Student: The target is an endoribonuclease L-PSP/chorismate mutase-like protein from sordariomyceta.

Target sequence: MSSLTYSNDPTGPGLKASETYHYSQSVILPSGIVKVSGQGGWDSSQVLPPDMKSQIDLAFANVDRVLQDHGLKGWEDVYLWRSYAVGMDDAMQHLVQKIRERVPGHRPVWTALSVPKLGLEEMLIEIEVEAFAPVKRE

Starting binder: DAIPRPRLYAIVRMYQHRAKKAGKPPLTAEQVLALTRKQIPLTPEQAAEVKAQIERIIEELRR

Co-folded model of the target and the binder:
Amino acid sequence: MSSLTYSNDPTGPGLKASETYHYSQSVILPSGIVKVSGQGGWDSSQVLPPDMKSQIDLAFANVDRVLQDHGLKGWEDVYLWRSYAVGMDDAMQHLVQKIRERVPGHRPVWTALSVPKLGLEEMLIEIEVEAFAPVKRE
Amino acid sequence: DAIPRPRLYAIVRMYQHRAKKAGKPPLTAEQVLALTRKQIPLTPEQAAEVKAQIERIIEELRR
């Protein structure tokens, strides 16, 4: 009987992506967890820069954008993330640097994988997250 | 409860944030209920209960 709450940012590229590729940017689970589809390193025009570091920076920003659309703080509320890199040797140091800079007091659980290819030919990194913020005390 | 409170809180938080981002006034409980019912079927009795819960959550978010 129950259904989940699937959602896309109505003002961002998520709505176009949802229709083009037949998926949702996020879903709210019964627990209140927000689970976010994998975010690539694309800019607001859906362009992928050629280098790993720039794609990581954009993927981090895209995770923040989707979570902030839900009224969450962003990475502060991420409890679990997975990073998929075309060549994790090229990505590992910058991923660690970015998470440390973004949330120095917060160490979410993490899986890092090297993969041969991602969904688009130019993609070098994709980041999948689950986030939760406790309800306010009454 | 027809909708667990943590789920309903997350739903209300999302819609109120979107209204603020768009420069619109906060949504009323009736407006949030209508959006919620697009994906979650509720009987009229359940809808009244959920609306009351939404009203409380909206008040909490104003603090």

Tutor: The structures and binding effects are all computed rather than measured, so they may be mistaken.

Student: What happens with P4V and R13A in the binder?

Tutor: This mutant ranks worse than the starting design, which remains the template. Binder P4 only grazes target P30, while R13 rests against target G71. The mutant cannot be placed reliably on the target, and either mutation could be responsible.

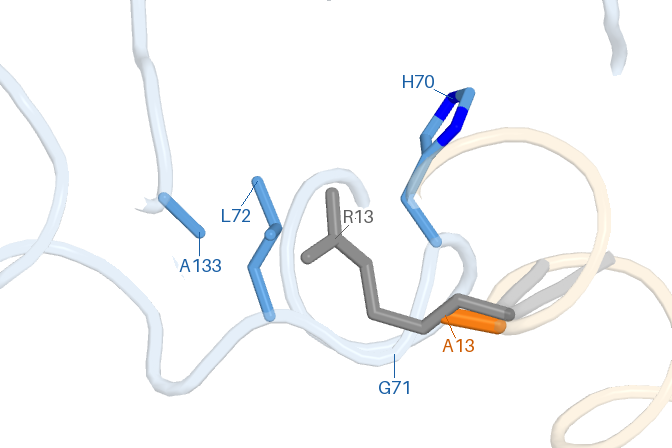
R13A near target H70, G71 and L72, with the old side chain gray, the new one orange and the target's residues blue. Throughout, dashed lines are the polar contacts of just the one model drawn; some don't hold up in repeat predictions, and the text doesn't count them.

Student: How about R18M with E60K?

Tutor: The predicted effect is strongly negative. R18, in the binder's first helix, hydrogen-bonds to target S7 and the N8 backbone, touches P10 and forms a salt bridge with D69. Methionine lacks both the charge and the side-chain donors for those bonds. Binder E60 has no stable contact, so R18M is the likelier cause, though the mutant's position is uncertain.

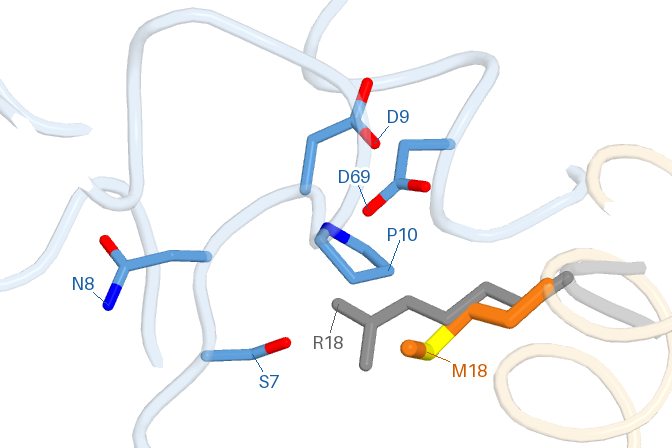
R18M, overlaid on the template's pose, beside target S7, N8, P10 and D69.

Student: And K21R?

Tutor: The modelled interface improves, making this the template. The lysine has a salt bridge to target D9 and a hydrogen bond to T11. Arginine gives up that hydrogen bond but pairs with both D9 and D69, so its broad charged tip probably suits this acidic patch. Binder P6 also gains contact with target S31.

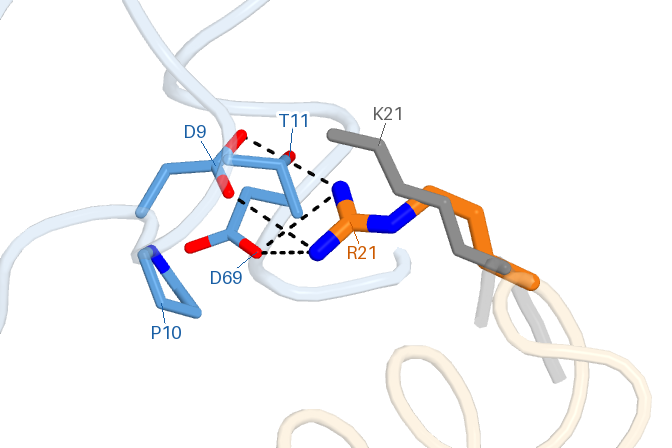
K21R among target D9, T11 and D69.

Student: What do A10T and M14N do?

Tutor: They are expected to hurt badly. Binder A10 and M14 both lie against target I28, and M14 also reaches S7 and H70. More polar side chains may suit that greasy contact poorly, but no dependable pose emerges, and the two effects cannot be separated.

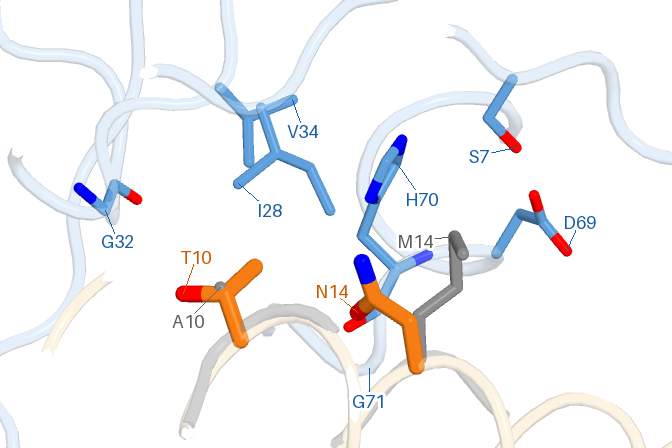
M14N and A10T, overlaid on the template's pose, near target S7, I28 and H70.

Student: What about R5E and R13F?

Tutor: This mutant ranks far worse. In the template, binder R5 skims target V135, K136 and R137, and R13 meets G71 and L72. One mutation reverses a charge and the other adds a rigid ring, but the new pose is too uncertain to explain the loss.

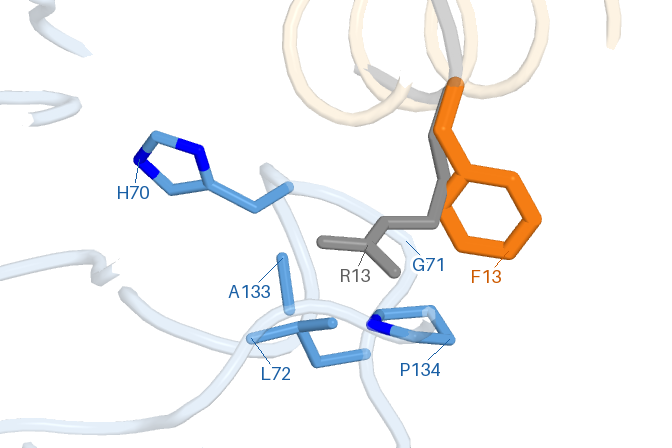
R13F near target G71, L72 and A133.

Student: Suppose we take R7L with K38E?

Tutor: The pair is predicted to improve binding greatly and is carried forward. Binder R7 hydrogen-bonds to target T5 and the S3 backbone. Leucine loses those bonds but nestles against S3, I28 and P30, keeping a backbone hydrogen bond to P30. Binder Q39 also loses its bond to target S3. Hydrophobic packing plausibly outweighs these losses, although K38E may contribute despite neither residue there making a lasting contact.

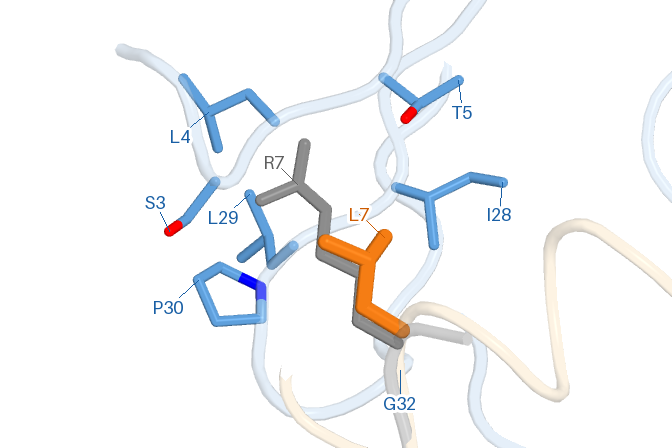
R7L beside target S3, T5, I28 and P30.

Student: Then I11M?

Tutor: The modelled interface deteriorates. Both side chains touch target T5, but with methionine, binder M14 loses target S7 and binder Q39 loses its hydrogen bond to the target's Y6 backbone. A new contact between binder P4 and target S3 apparently fails to compensate. The more compact isoleucine may seat its neighbours better.

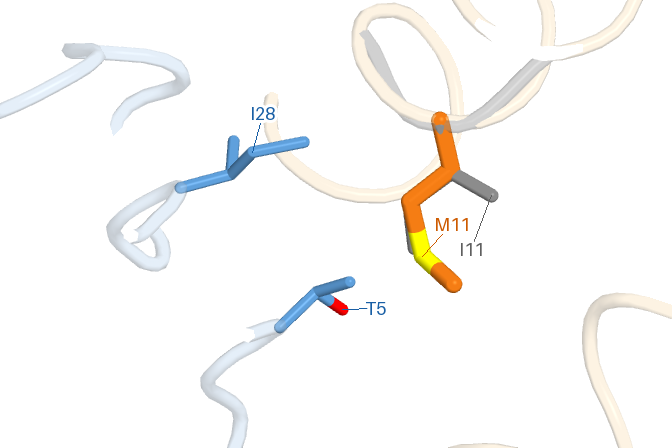
I11M next to target T5 and I28.

Student: How do R21Y and Q39K fare?

Tutor: Their predicted effect is strongly negative, with no trustworthy placement. Tyrosine cannot replace R21's salt bridges to target D9 and D69. Q39, in the binder's second helix, leans on target T5 and bonds to the Y6 backbone, which lysine may not reproduce. Either change could matter.

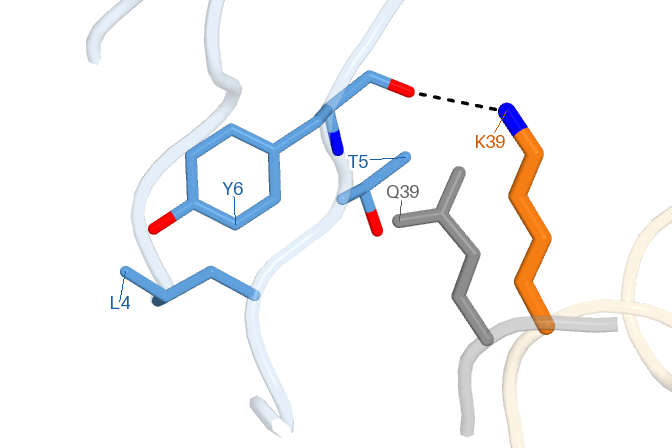
Q39K near target L4, T5 and Y6.

Student: What does L7H do?

Tutor: It ranks about the same, so leucine stays. Histidine keeps the contacts with target I28 and P30, trades S3 for L4 and L29, and hydrogen-bonds to T5. The site apparently accepts a modest polar ring that preserves the packing.

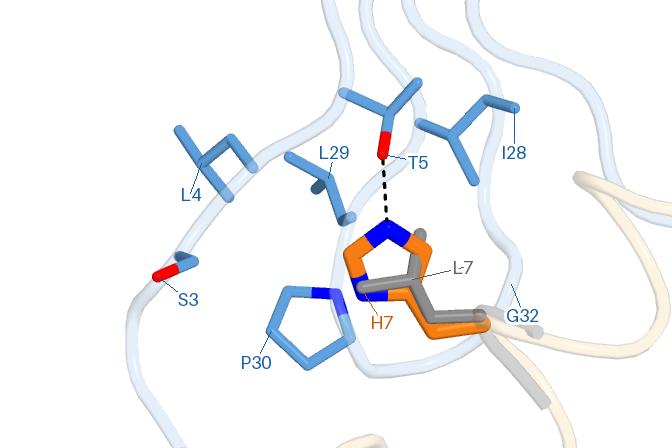
L7H among target L4, T5, I28, L29 and P30.

Student: And R18S?

Tutor: It is predicted to impair binding severely. Serine hardly reaches target D69, and arginine's links to S7, N8 and P10 vanish. Binder R21 also loses its salt bridge to target D9, and binder L7 its contact with S3. With this mutation isolated, the long, charged R18 looks like an anchor.

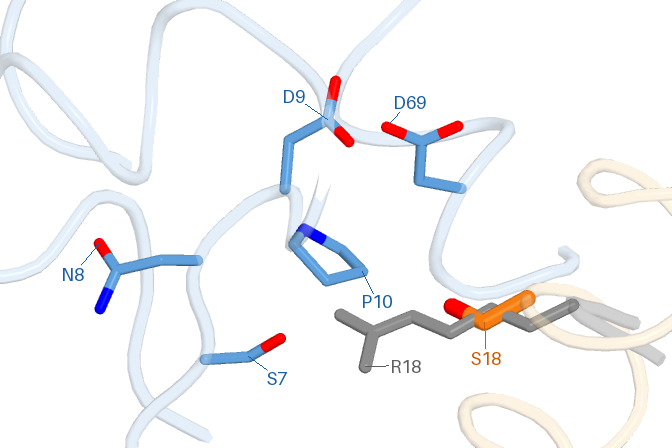
R18S facing target S7, N8, P10 and D69.

Student: What about L7Y plus A10E?

Tutor: The modelled interface deteriorates sharply. Binder Y7 adds hydrogen bonds to target S3 and T5 but loses the backbone bond to P30, while binder P6 leaves target S31. Binder E10 meets target I28 and G32. Partly burying its charge may be costly, or tyrosine may be too large, but the new contacts alone do not explain the drop.

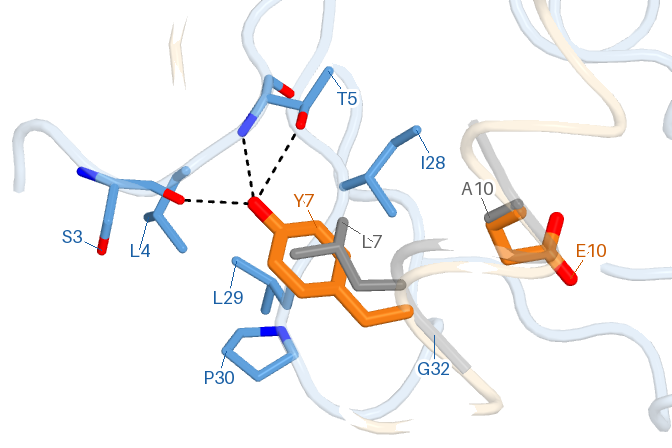
L7Y and A10E near target T5, I28, P30 and G32.

Student: And P6M with E60A?

Tutor: The predicted effect is neutral, and the template stands. Methionine keeps proline's contact with target S31 and adds F132 and V135, with no evident net gain. At binder position 60, glutamate and alanine alike only brush target K136.

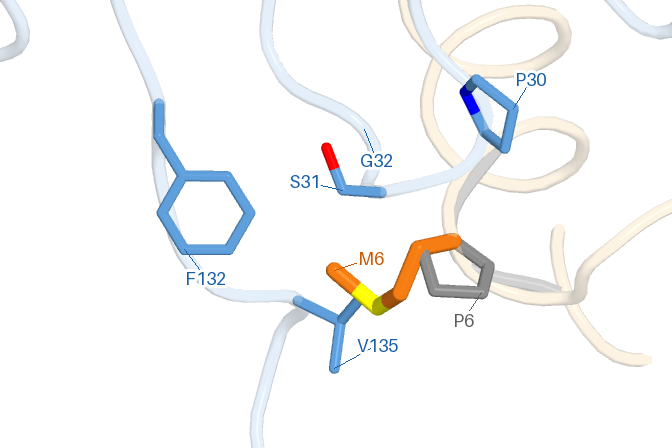
P6M beside target S31, F132 and V135.

Student: How about R5Y and E60F?

Tutor: These are expected to help, and both enter the template. The old residues scarcely touch the target. Now binder Y5 lies along target V135, K136 and R137 and hydrogen-bonds to the K136 backbone, while F60, in the third helix, covers K136, R137 and E138. Binder L7 also gains target L29. The rings probably offer broad surfaces to these long side chains, though neither can be credited alone.

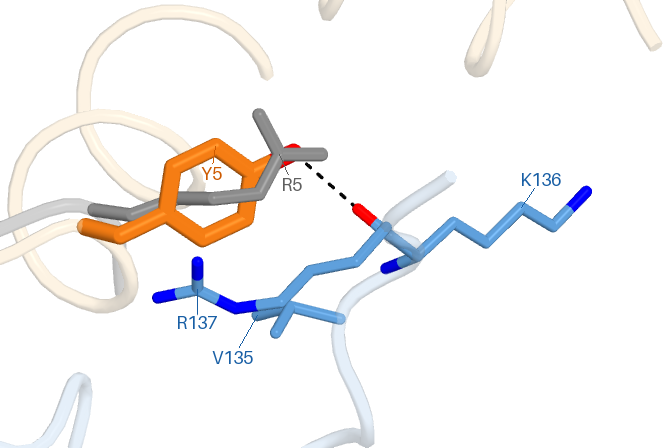
R5Y alongside target V135, K136 and R137.

Student: What happens with A10V?

Tutor: It ranks worse. Valine touches target G32 and H70 as well as I28, but binder L7 loses target L29. The branched side chain may crowd a spot that suits alanine, which would also fit the results for the mutants carrying threonine or glutamate there.

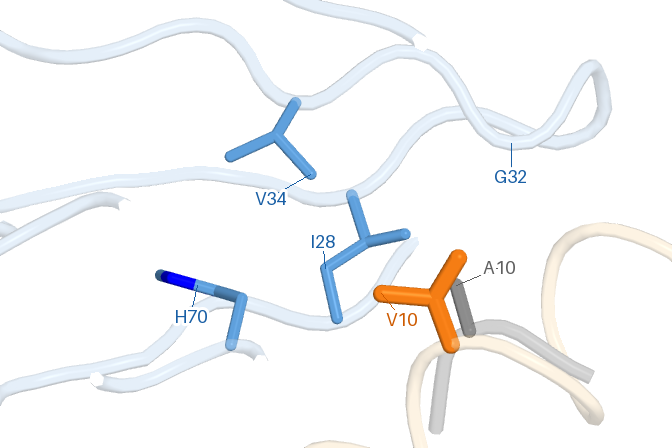
A10V among target I28, G32 and H70.

Student: And Y9L with Q39Y?

Tutor: Together they are predicted to impair binding substantially. Binder L9 keeps target V135 but loses K136, whereas binder Y39 retains glutamine's contacts and adds packing against target Y6. Binder P4, Y5 and L7 also lose target P30, K136 and L29, respectively. The first helix may be seated less well, through either mutation.

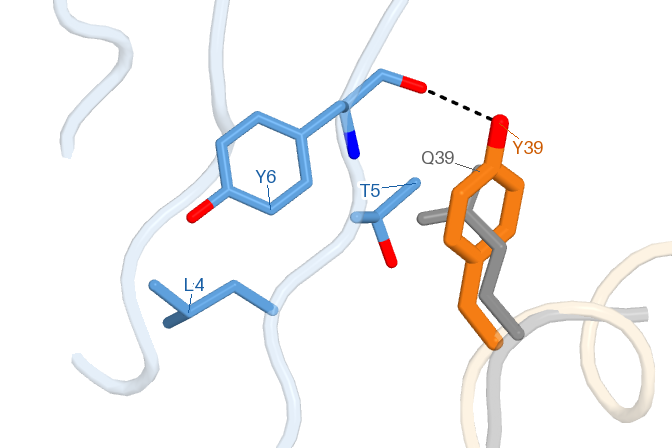
Q39Y beside target L4, T5 and Y6.

Student: What about H17Y?

Tutor: The ranking is essentially unchanged, so histidine stays. Tyrosine still touches target D69 and G71, and replaces a hydrogen bond to the Q68 backbone with packing against Q68. Either ring seems to serve.

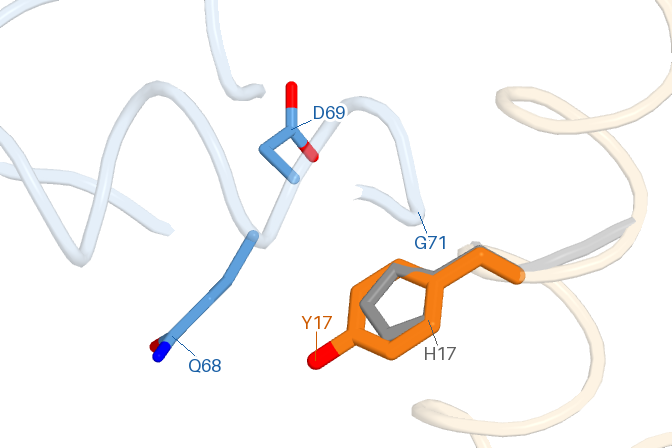
H17Y near target Q68, D69 and G71.

Student: Which design comes out best overall?

Tutor: The one carrying R5Y, R7L, K21R, K38E and E60F. It ranks far better than the start, and its interface is predicted with confidence.

Final binder: DAIPYPLLYAIVRMYQHRAKRAGKPPLTAEQVLALTREQIPLTPEQAAEVKAQIERIIEFLRR

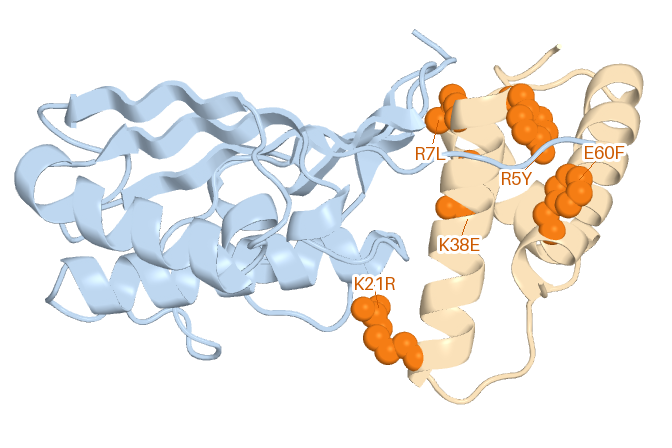
The final complex, with the target pale blue, the binder pale orange and side chains that differ from the start as orange spheres.

Student: So what does this target want from a binder?

Tutor: The predictions favor a first helix that carries most of the interface. Arginines at binder positions 18 and 21 engage the patch around target D9 and D69. Near target T5, I28 and P30, the preference is for leucine or histidine at binder position 7, a small alanine at 10 and isoleucine at 11. Binder M14 and Q39 appear worth keeping, though they change only in pairs, and position 17 accepts histidine or tyrosine. Aromatic rings at binder positions 5, 9 and 60 seem to suit the target's tail from V135 to E138.

The predictions argue against removing the charge and reach of R18, enlarging A10, or judging a mutation by its added contacts alone, since its neighbours may lose theirs.